Side-chain substitutions in a nanobody against a TIGR04540 family protein

A tryptophan, lying beside a tyrosine on a helix, marks one side of a largely helical site on a TIGR04540 family protein from Bacilli. The structures and outcomes described here came from computation rather than measurement, and real binding may differ.

Target sequence: MDFRRFYRTQRELGTAINEIIDAYWAEQLNDQQLSEKVKSIYKWNQEKLMKEQDFTTVIRQMCGKRRLKIVKDVLNNTEKA

Starting nanobody: QVQLVESGGGSVQAGGSLRLSCAASGSTSDVFTYGWFRQAPGKEREGVAALRTKIGRTYYANSVKGRFTVSLDNAKNTVYLQMNSLKPEDTALYYCAASTSFSLGVITEDAYDYWGQGTQVTVSA

Computed backbone of the complex, before any changes:
């Protein structure tokens, strides 16, 4: 459960995203912790996470729609505050 | 689309209890959070309680902690608000709301996409 800010590969990034979301679903992270970790992932790993205005193919394949919807929700709602 | 219908409102003396119900229909499997809000005359609508459907985590405004309990019956798609130790200050129109997305502000209006019509709760001294 060591969540770094920067990841060298898209596969490492996808694994980290899955661990963050799964920890939230297991109630090991609260809402604020989920938001903070997802924002950190976005801030430090944009090129591996995003291509144009969508997630990269590797990230989409590894994480799946349900996990990435939560990631997208966090990022969209945070920018409105 | 999610439709919400509240019931269970009424008049009660201070110190009494009421249980509000919110029957949800439509795409209820898409609901991420249910919330209860209230609006007293001349005041802004405020969040009272919320529940994350998948994990069951509950949230409460400070003014109602320890007195109100939100719960969900998945089999009936019905959200409840049990209100105990009611005070005249709890007098308001109570609304049920639903959201299909994650948001940090679970007791803020902006977090919710679907709303019920409201049910009146009146607490007399």
């Amino acid at each position: 459960m060591d969540f770094r800010r920067f990841y060298r590969t898209q596969r490492e990034l996808g694994t980290a995203i899955n661990e963050i979301i799964d920890a939230y679903w297991a109630e090991q992270l609260n809402d604020q912790q989920l938001s903070e970790k997802v924002k950190s992932i976005y801030k430090w790993n944009q090129e591996k996470l995003m291509k144009e205005q969508d997630f990269t193919t590797v990230i989409r394949q590894m994480c799946g729609k349900r996990r990435l919807k939560i990631v997208k929700d966090v990022l969209n709602n945070t920018e409105k505050a | 689309q999610v439709q919400l219908v509240e019931s269970g409102g009424g008049s009660v003396q201070a110190g009494g209890s009421l249980r509000l119900s919110c029957a949800a229909s439509g795409s209820t499997s898409d609901v991420f959070t249910y919330g209860w809000f209230r609006q007293a005359p001349g005041k802004e609508r405020e969040g009272v309680a919320a529940l994350r459907t998948k994990i069951g985590r509950t949230y409460y405004a400070n003014s109602v902690k320890g007195r109100f309990t939100v719960s969900l019956d998945n089999a009936k798609n019905t959200v409840y608000l049990q209100m105990n130790s009611l005070k005249p200050e709890d007098t308001a129109l109570y609304y049920c709301a639903a959201s299909t997305s994650f948001s940090l502000g679970v007791i803020t209006e902006d977090a919710y996409d679907y709303w019920g019509q409201g049910t009146q709760v009146t607490v007399s001294a």

Residues are numbered sequentially along each chain, not by an antibody scheme. The nanobody's CDR2 loop lay against target Tyr24, Trp25 and Glu27, while its Arg52 formed a salt bridge with target Asp31. CDR1 met target Ile70, and CDR3 ran alongside target Lys69, Asp73 and Asn77. Each mutant was made from, and compared with, the best nanobody so far, called the parent sequence.

The mutant I55S/S103I was a poorer predicted binder. In the parent sequence, Ile55 of CDR2 rested on target Tyr24, Trp25 and Glu27, and Ser103 of CDR3 grazed target Asn77. The mutant could not be placed reliably on the target. Serine offers aromatic rings little nonpolar surface, but either substitution could have been responsible.

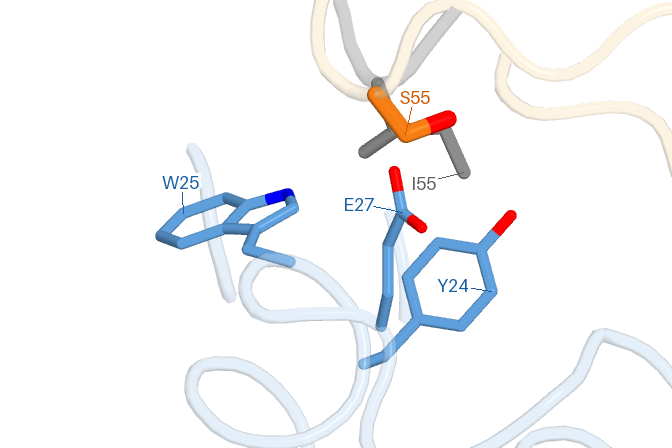
I55S beside target Tyr24, Trp25 and Glu27, with the old side chain in gray, the new one in orange and target residues in blue. Throughout, dashed lines are the polar contacts of just the one model drawn; some don't hold up in repeat predictions, and the text doesn't count them.

Y59F/F102Y was predicted to be severely damaging. Tyr59 of CDR2 had hydrogen-bonded to target Asp31. Phe102 of CDR3 had nestled among target Asp31, Leu34, Asp73 and Val74, its backbone hydrogen-bonding to Asp73 and Asn77. No dependable complex emerged. One substitution removed a bonding hydroxyl and the other added a hydroxyl in partly nonpolar surroundings, so both were plausible causes.

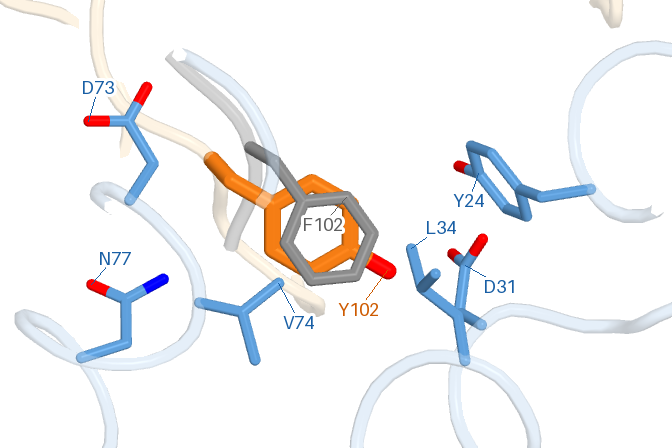
F102Y among target Tyr24, Asp31, Leu34, Asp73, Val74 and Asn77.

S101I gave a poorer predicted binder. Ser101 of CDR3 had lain against target Asp73, and the mutant's position was uncertain. A bulky, branched hydrocarbon probably suited that carboxylate less well than a small polar group.

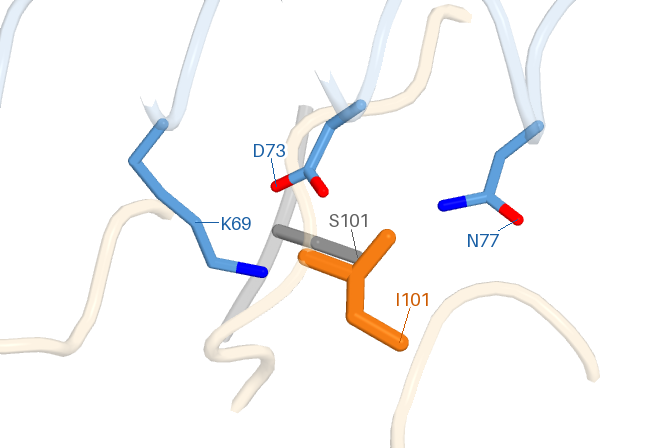
S101I near target Lys69, Asp73 and Asn77.

F102V was predicted to be highly damaging, and no convincing binding mode remained. Valine is hydrophobic but short, and presumably could not span the space that the ring had filled between target Leu34 and Val74.

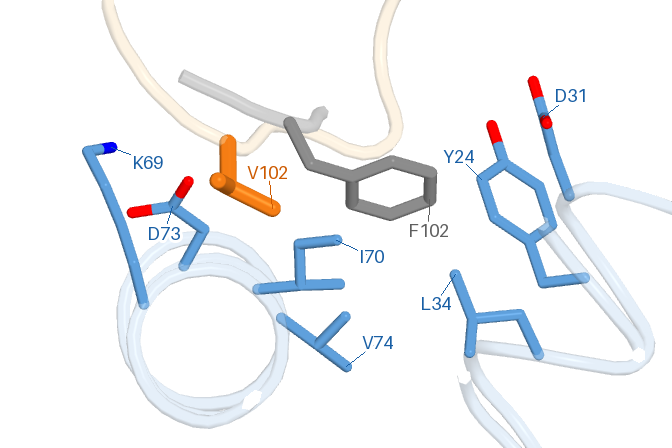
F102V laid onto the parent pose, with target Tyr24, Asp31, Leu34, Ile70, Asp73 and Val74.

I55V/R57K made a much poorer predicted binder. Both substitutions were conservative changes in CDR2, where Ile55 had met the target's aromatic pair and Arg57 had only brushed target Asn30. The mutant had no trustworthy placement, and the old contacts did not explain so large a loss.

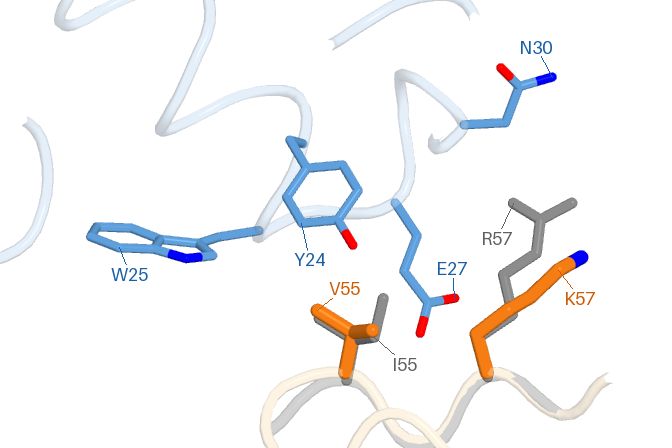
I55V/R57K laid onto the parent pose, with target Tyr24, Trp25, Glu27 and Asn30.

S103H was predicted to be advantageous. Where serine had scarcely reached target Asn77, histidine lay against it, although the nanobody's Ser101 lost contact with target Asp73. The larger, polar ring seemed a good partner for an amide. This mutant became the parent sequence.

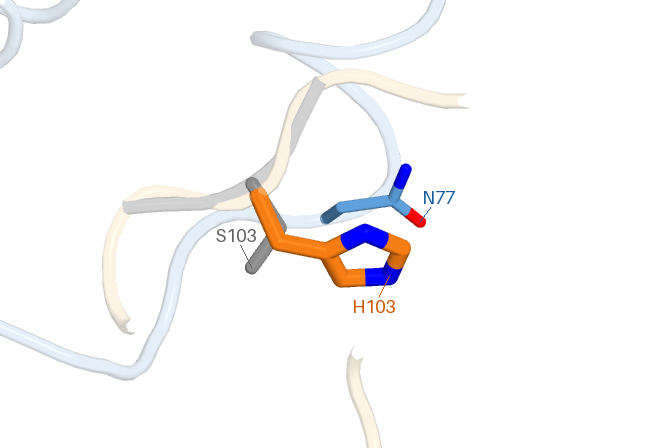
S103H beside target Asn77.

The triple mutant H103S/T108R/D110S was a poorer predicted binder. Further along CDR3, Arg108 reached target Ala81, whereas threonine had made no lasting contact, and Ser110 settled against target Lys80, which aspartate had only skimmed. However, Ser103 again hardly met target Asn77, and the backbone of the nanobody's Phe102 lost its hydrogen bond to that residue. The peripheral gains apparently did not make up for these losses.

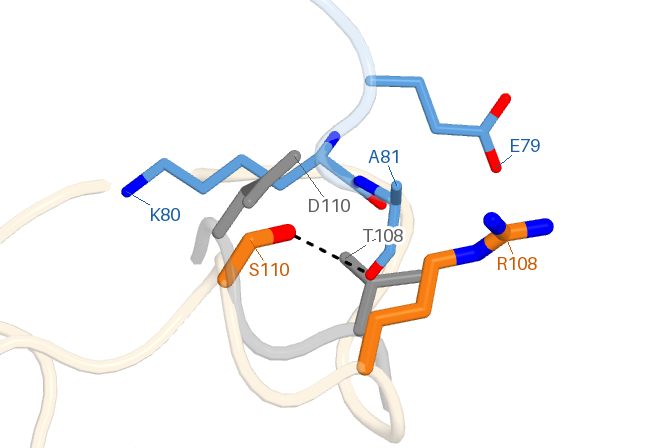
T108R and D110S near target Glu79, Lys80 and Ala81.

With F102V/L104F, the predicted damage was severe. Leu104 of CDR3 had contacted target Asp31 and Ala81 in this parent sequence, and the mutant could not be positioned with confidence. Since F102V alone had already been very costly, little could be inferred about Phe104.

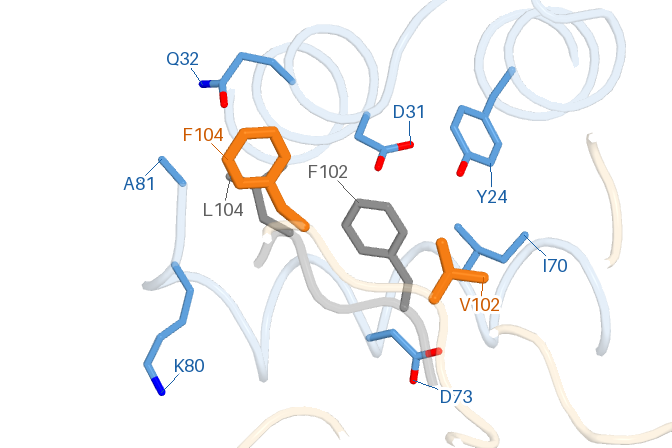
F102V/L104F laid onto the parent pose, with target Tyr24, Asp31, Gln32, Ile70, Asp73, Lys80 and Ala81.

F102T likewise yielded a far poorer predicted binder, with no reliable complex. Threonine is about as short as valine and more polar, which reinforced the inference that the space beside target Leu34 and Val74 called for a large nonpolar group.

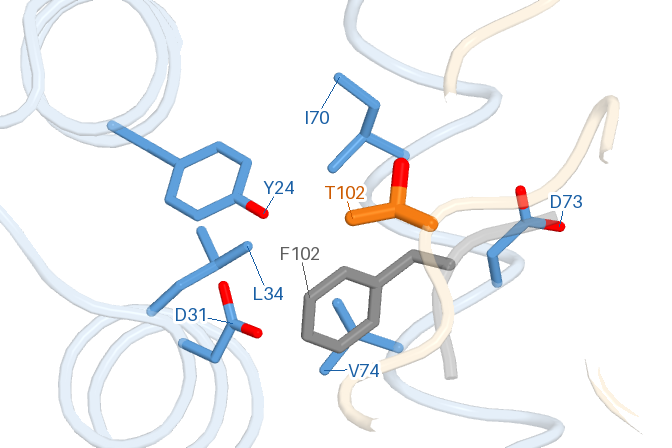
F102T among target Tyr24, Asp31, Leu34, Ile70, Asp73 and Val74.

I55S/H103L/L104F was predicted to be very damaging. It shrank the side chain facing target Trp25, removed the polar ring from target Asn77 and added bulk beside target Asp31. The resulting placement was too uncertain to show which mattered most.

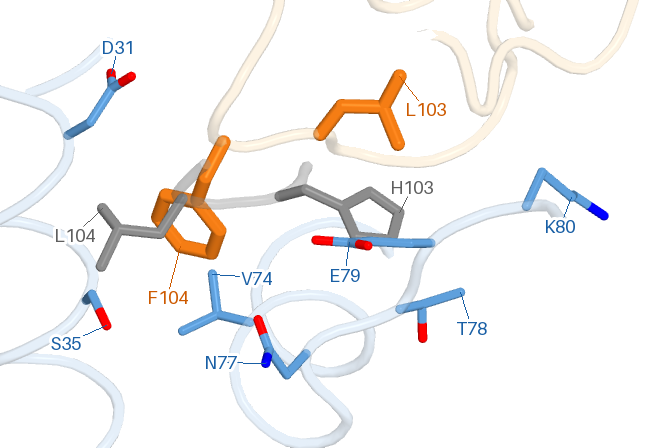
H103L and L104F near target Asp31, Ser35, Val74, Asn77, Thr78 and Lys80.

K54R/T100L produced a better predicted binder. In CDR2, Arg54 lay against target Trp25, a contact that lysine had made at the start but lacked in the parent sequence. Both residues sat close to the like charge of target Arg66. In CDR3, Leu100 kept threonine's backbone hydrogen bond to target Lys69, and His103 gained a hydrogen bond to target Asn77. Arginine's flat guanidinium group is well suited to an indole ring, though the benefit could not be assigned to one substitution. Both were carried forward.

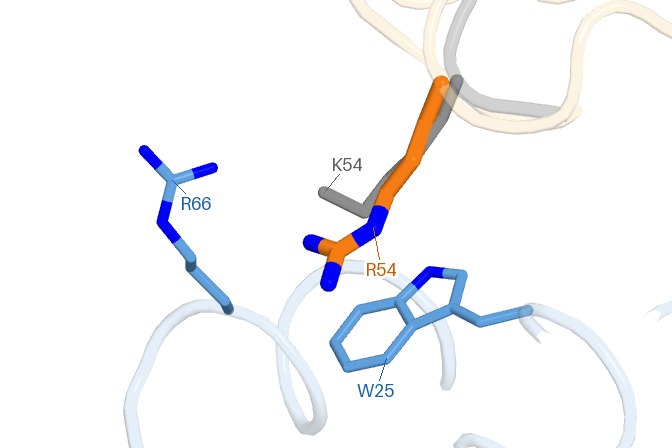
K54R beside target Trp25 and Arg66.

The double reversion R54K/H103S was predicted to be damaging. Lys54 lost the contact with target Trp25 while staying near target Arg66, and Ser103 gave up both the hydrogen bond and the close fit to target Asn77. Leu100 was still present, so it could not sustain the improvement by itself.

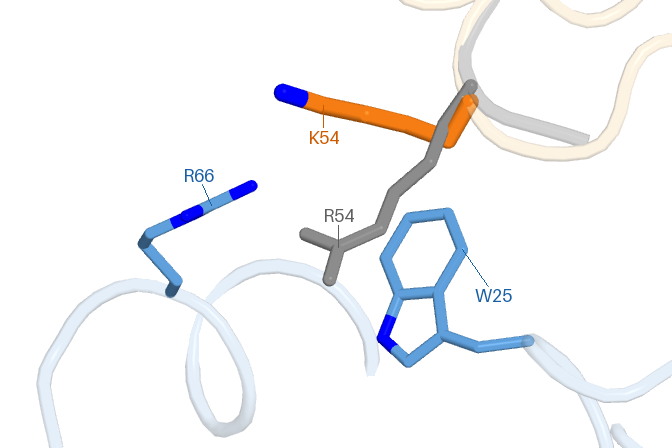
R54K beside target Trp25 and Arg66.

F32Y/F102L/L104M was a much poorer predicted binder. Phe32 of CDR1 had rested on target Ile70, Phe102 had by now added target Tyr24 to its contacts, and Leu104 had met target Asp31 and Ser35. With all three nonpolar side chains altered and no credible complex, their effects could not be separated.

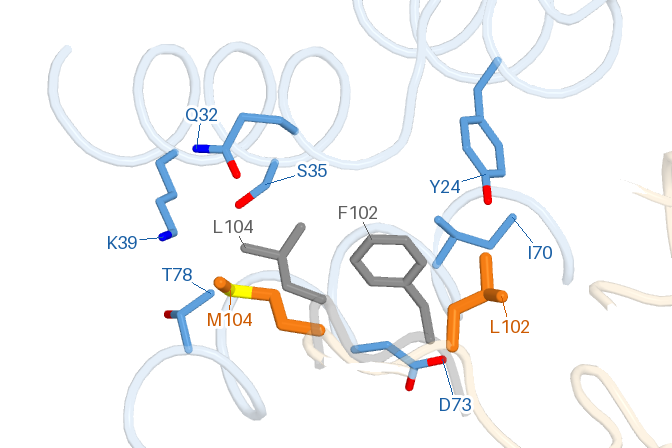
F102L and L104M laid onto the parent pose, with target Tyr24, Gln32, Ser35, Ile70, Asp73 and Thr78.

F32Y on its own was predicted to be strongly damaging. Tyrosine kept the contact with target Ile70 and also reached target Lys69, so no lost contact accounted for the result. The hydroxyl may have been buried without a good hydrogen-bonding partner.

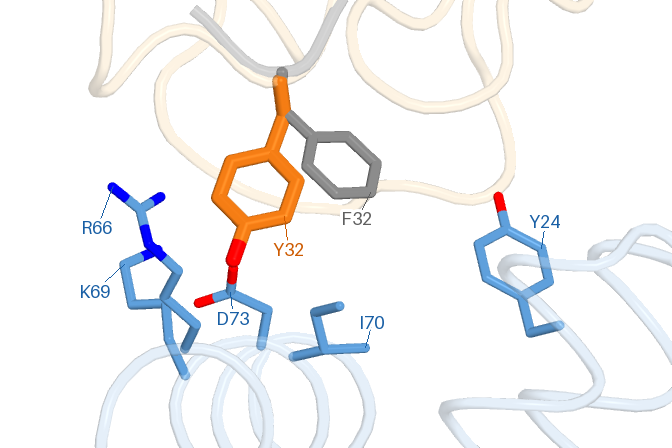
F32Y near target Tyr24, Arg66, Lys69, Ile70 and Asp73.

I55T was predicted to be tolerated, with essentially no change. Isoleucine had touched target Tyr24 and Trp25 in this parent sequence, whereas threonine touched Trp25 and Glu27. The nanobody's His103 also lost its hydrogen bond to target Asn77. Threonine's methyl and hydroxyl groups plausibly suited this mixed aromatic and acidic surface, but the parent sequence was retained.

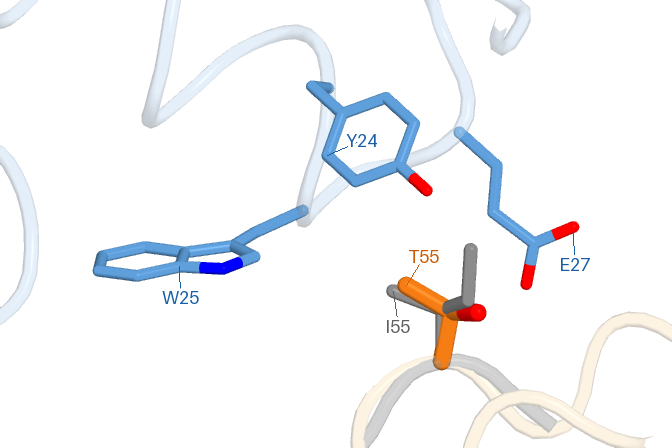
I55T beside target Tyr24, Trp25 and Glu27.

R54L resulted in a poorer predicted binder. Leucine still lay against target Trp25 and removed the positive charge near target Arg66, but the nanobody's Arg52 lost a hydrogen bond to target Tyr24. Arginine's fit to the indole, or its influence on the loop, seemed to outweigh any repulsion.

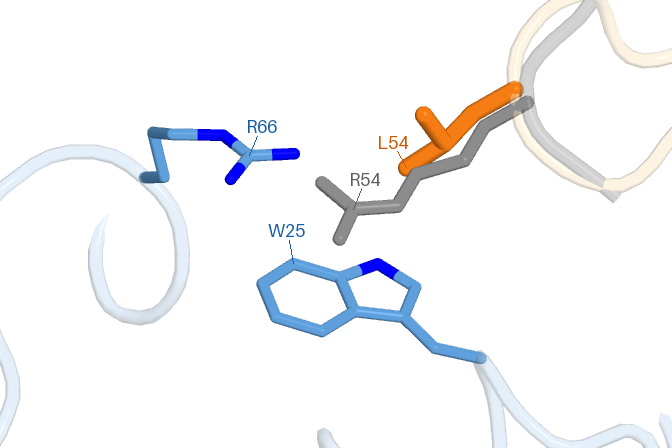
R54L beside target Trp25 and Arg66.

L104F was predicted to do severe damage. The ring kept leucine's contact with target Asp31 but met Gln32 in place of Ser35, while the nanobody's Ser101 gained a hydrogen bond to target Lys69. These contacts did not explain the size of the loss, although a rigid ring may have fitted this polar surface less comfortably than leucine.

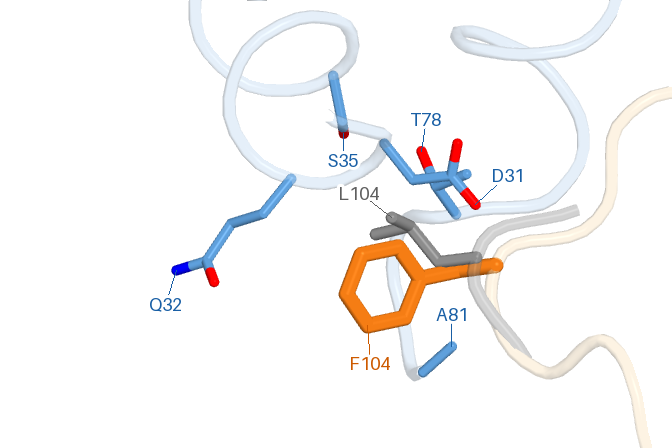
L104F near target Asp31, Gln32, Ser35, Thr78 and Ala81.

I55T/R57K/I107L was predicted to be advantageous. Thr55 again traded target Tyr24 for Glu27 while staying on Trp25. Lys57 lightly touched the oppositely charged target Glu27, whereas arginine had made no persistent contact in this parent sequence. Position 107 in CDR3 held no stable target contact with either side chain. Because I55T alone had been neutral, the gain probably involved the other substitutions or the combination, but the contacts offered little explanation. All three were kept.

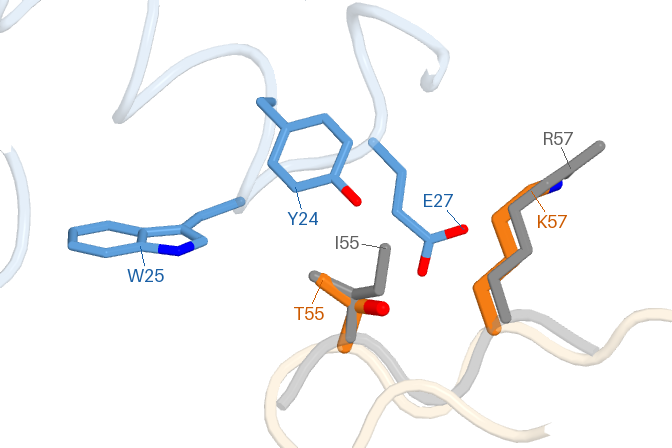
I55T and R57K near target Tyr24, Trp25 and Glu27.

This last mutant was the best overall. Carrying K54R/I55T/R57K/T100L/S103H/I107L, it was a far better predicted binder than the starting nanobody, and its interface was modelled with confidence.

Final nanobody: QVQLVESGGGSVQAGGSLRLSCAASGSTSDVFTYGWFRQAPGKEREGVAALRTRTGKTYYANSVKGRFTVSLDNAKNTVYLQMNSLKPEDTALYYCAASLSFHLGVLTEDAYDYWGQGTQVTVSA

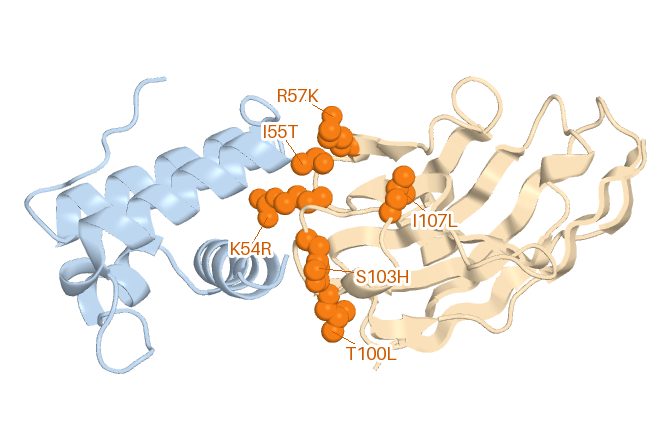
The final complex, with the target in pale blue, the nanobody in pale orange and the side chains that differ from the start as orange spheres.

Against this target, the predictions favored a nanobody with phenylalanine at position 102, its ring among target Tyr24, Leu34 and Val74 and its backbone bonded to Asp73 and Asn77. Around it they favored phenylalanine at 32 on target Ile70, a small polar residue at 101 by target Asp73, histidine at 103 on target Asn77, and leucine at 104 by target Asp31 and Ser35. In CDR2, the preferred arrangement placed arginine at 54 on target Trp25 despite nearby Arg66, accepted isoleucine or threonine at 55, and kept Arg52 and Tyr59 bonded to target Asp31, although neither was varied alone. The changes predicted to be worth avoiding were short side chains at 102, a hydroxyl on the ring at 32, phenylalanine at 104, isoleucine at 101 and leucine at 54.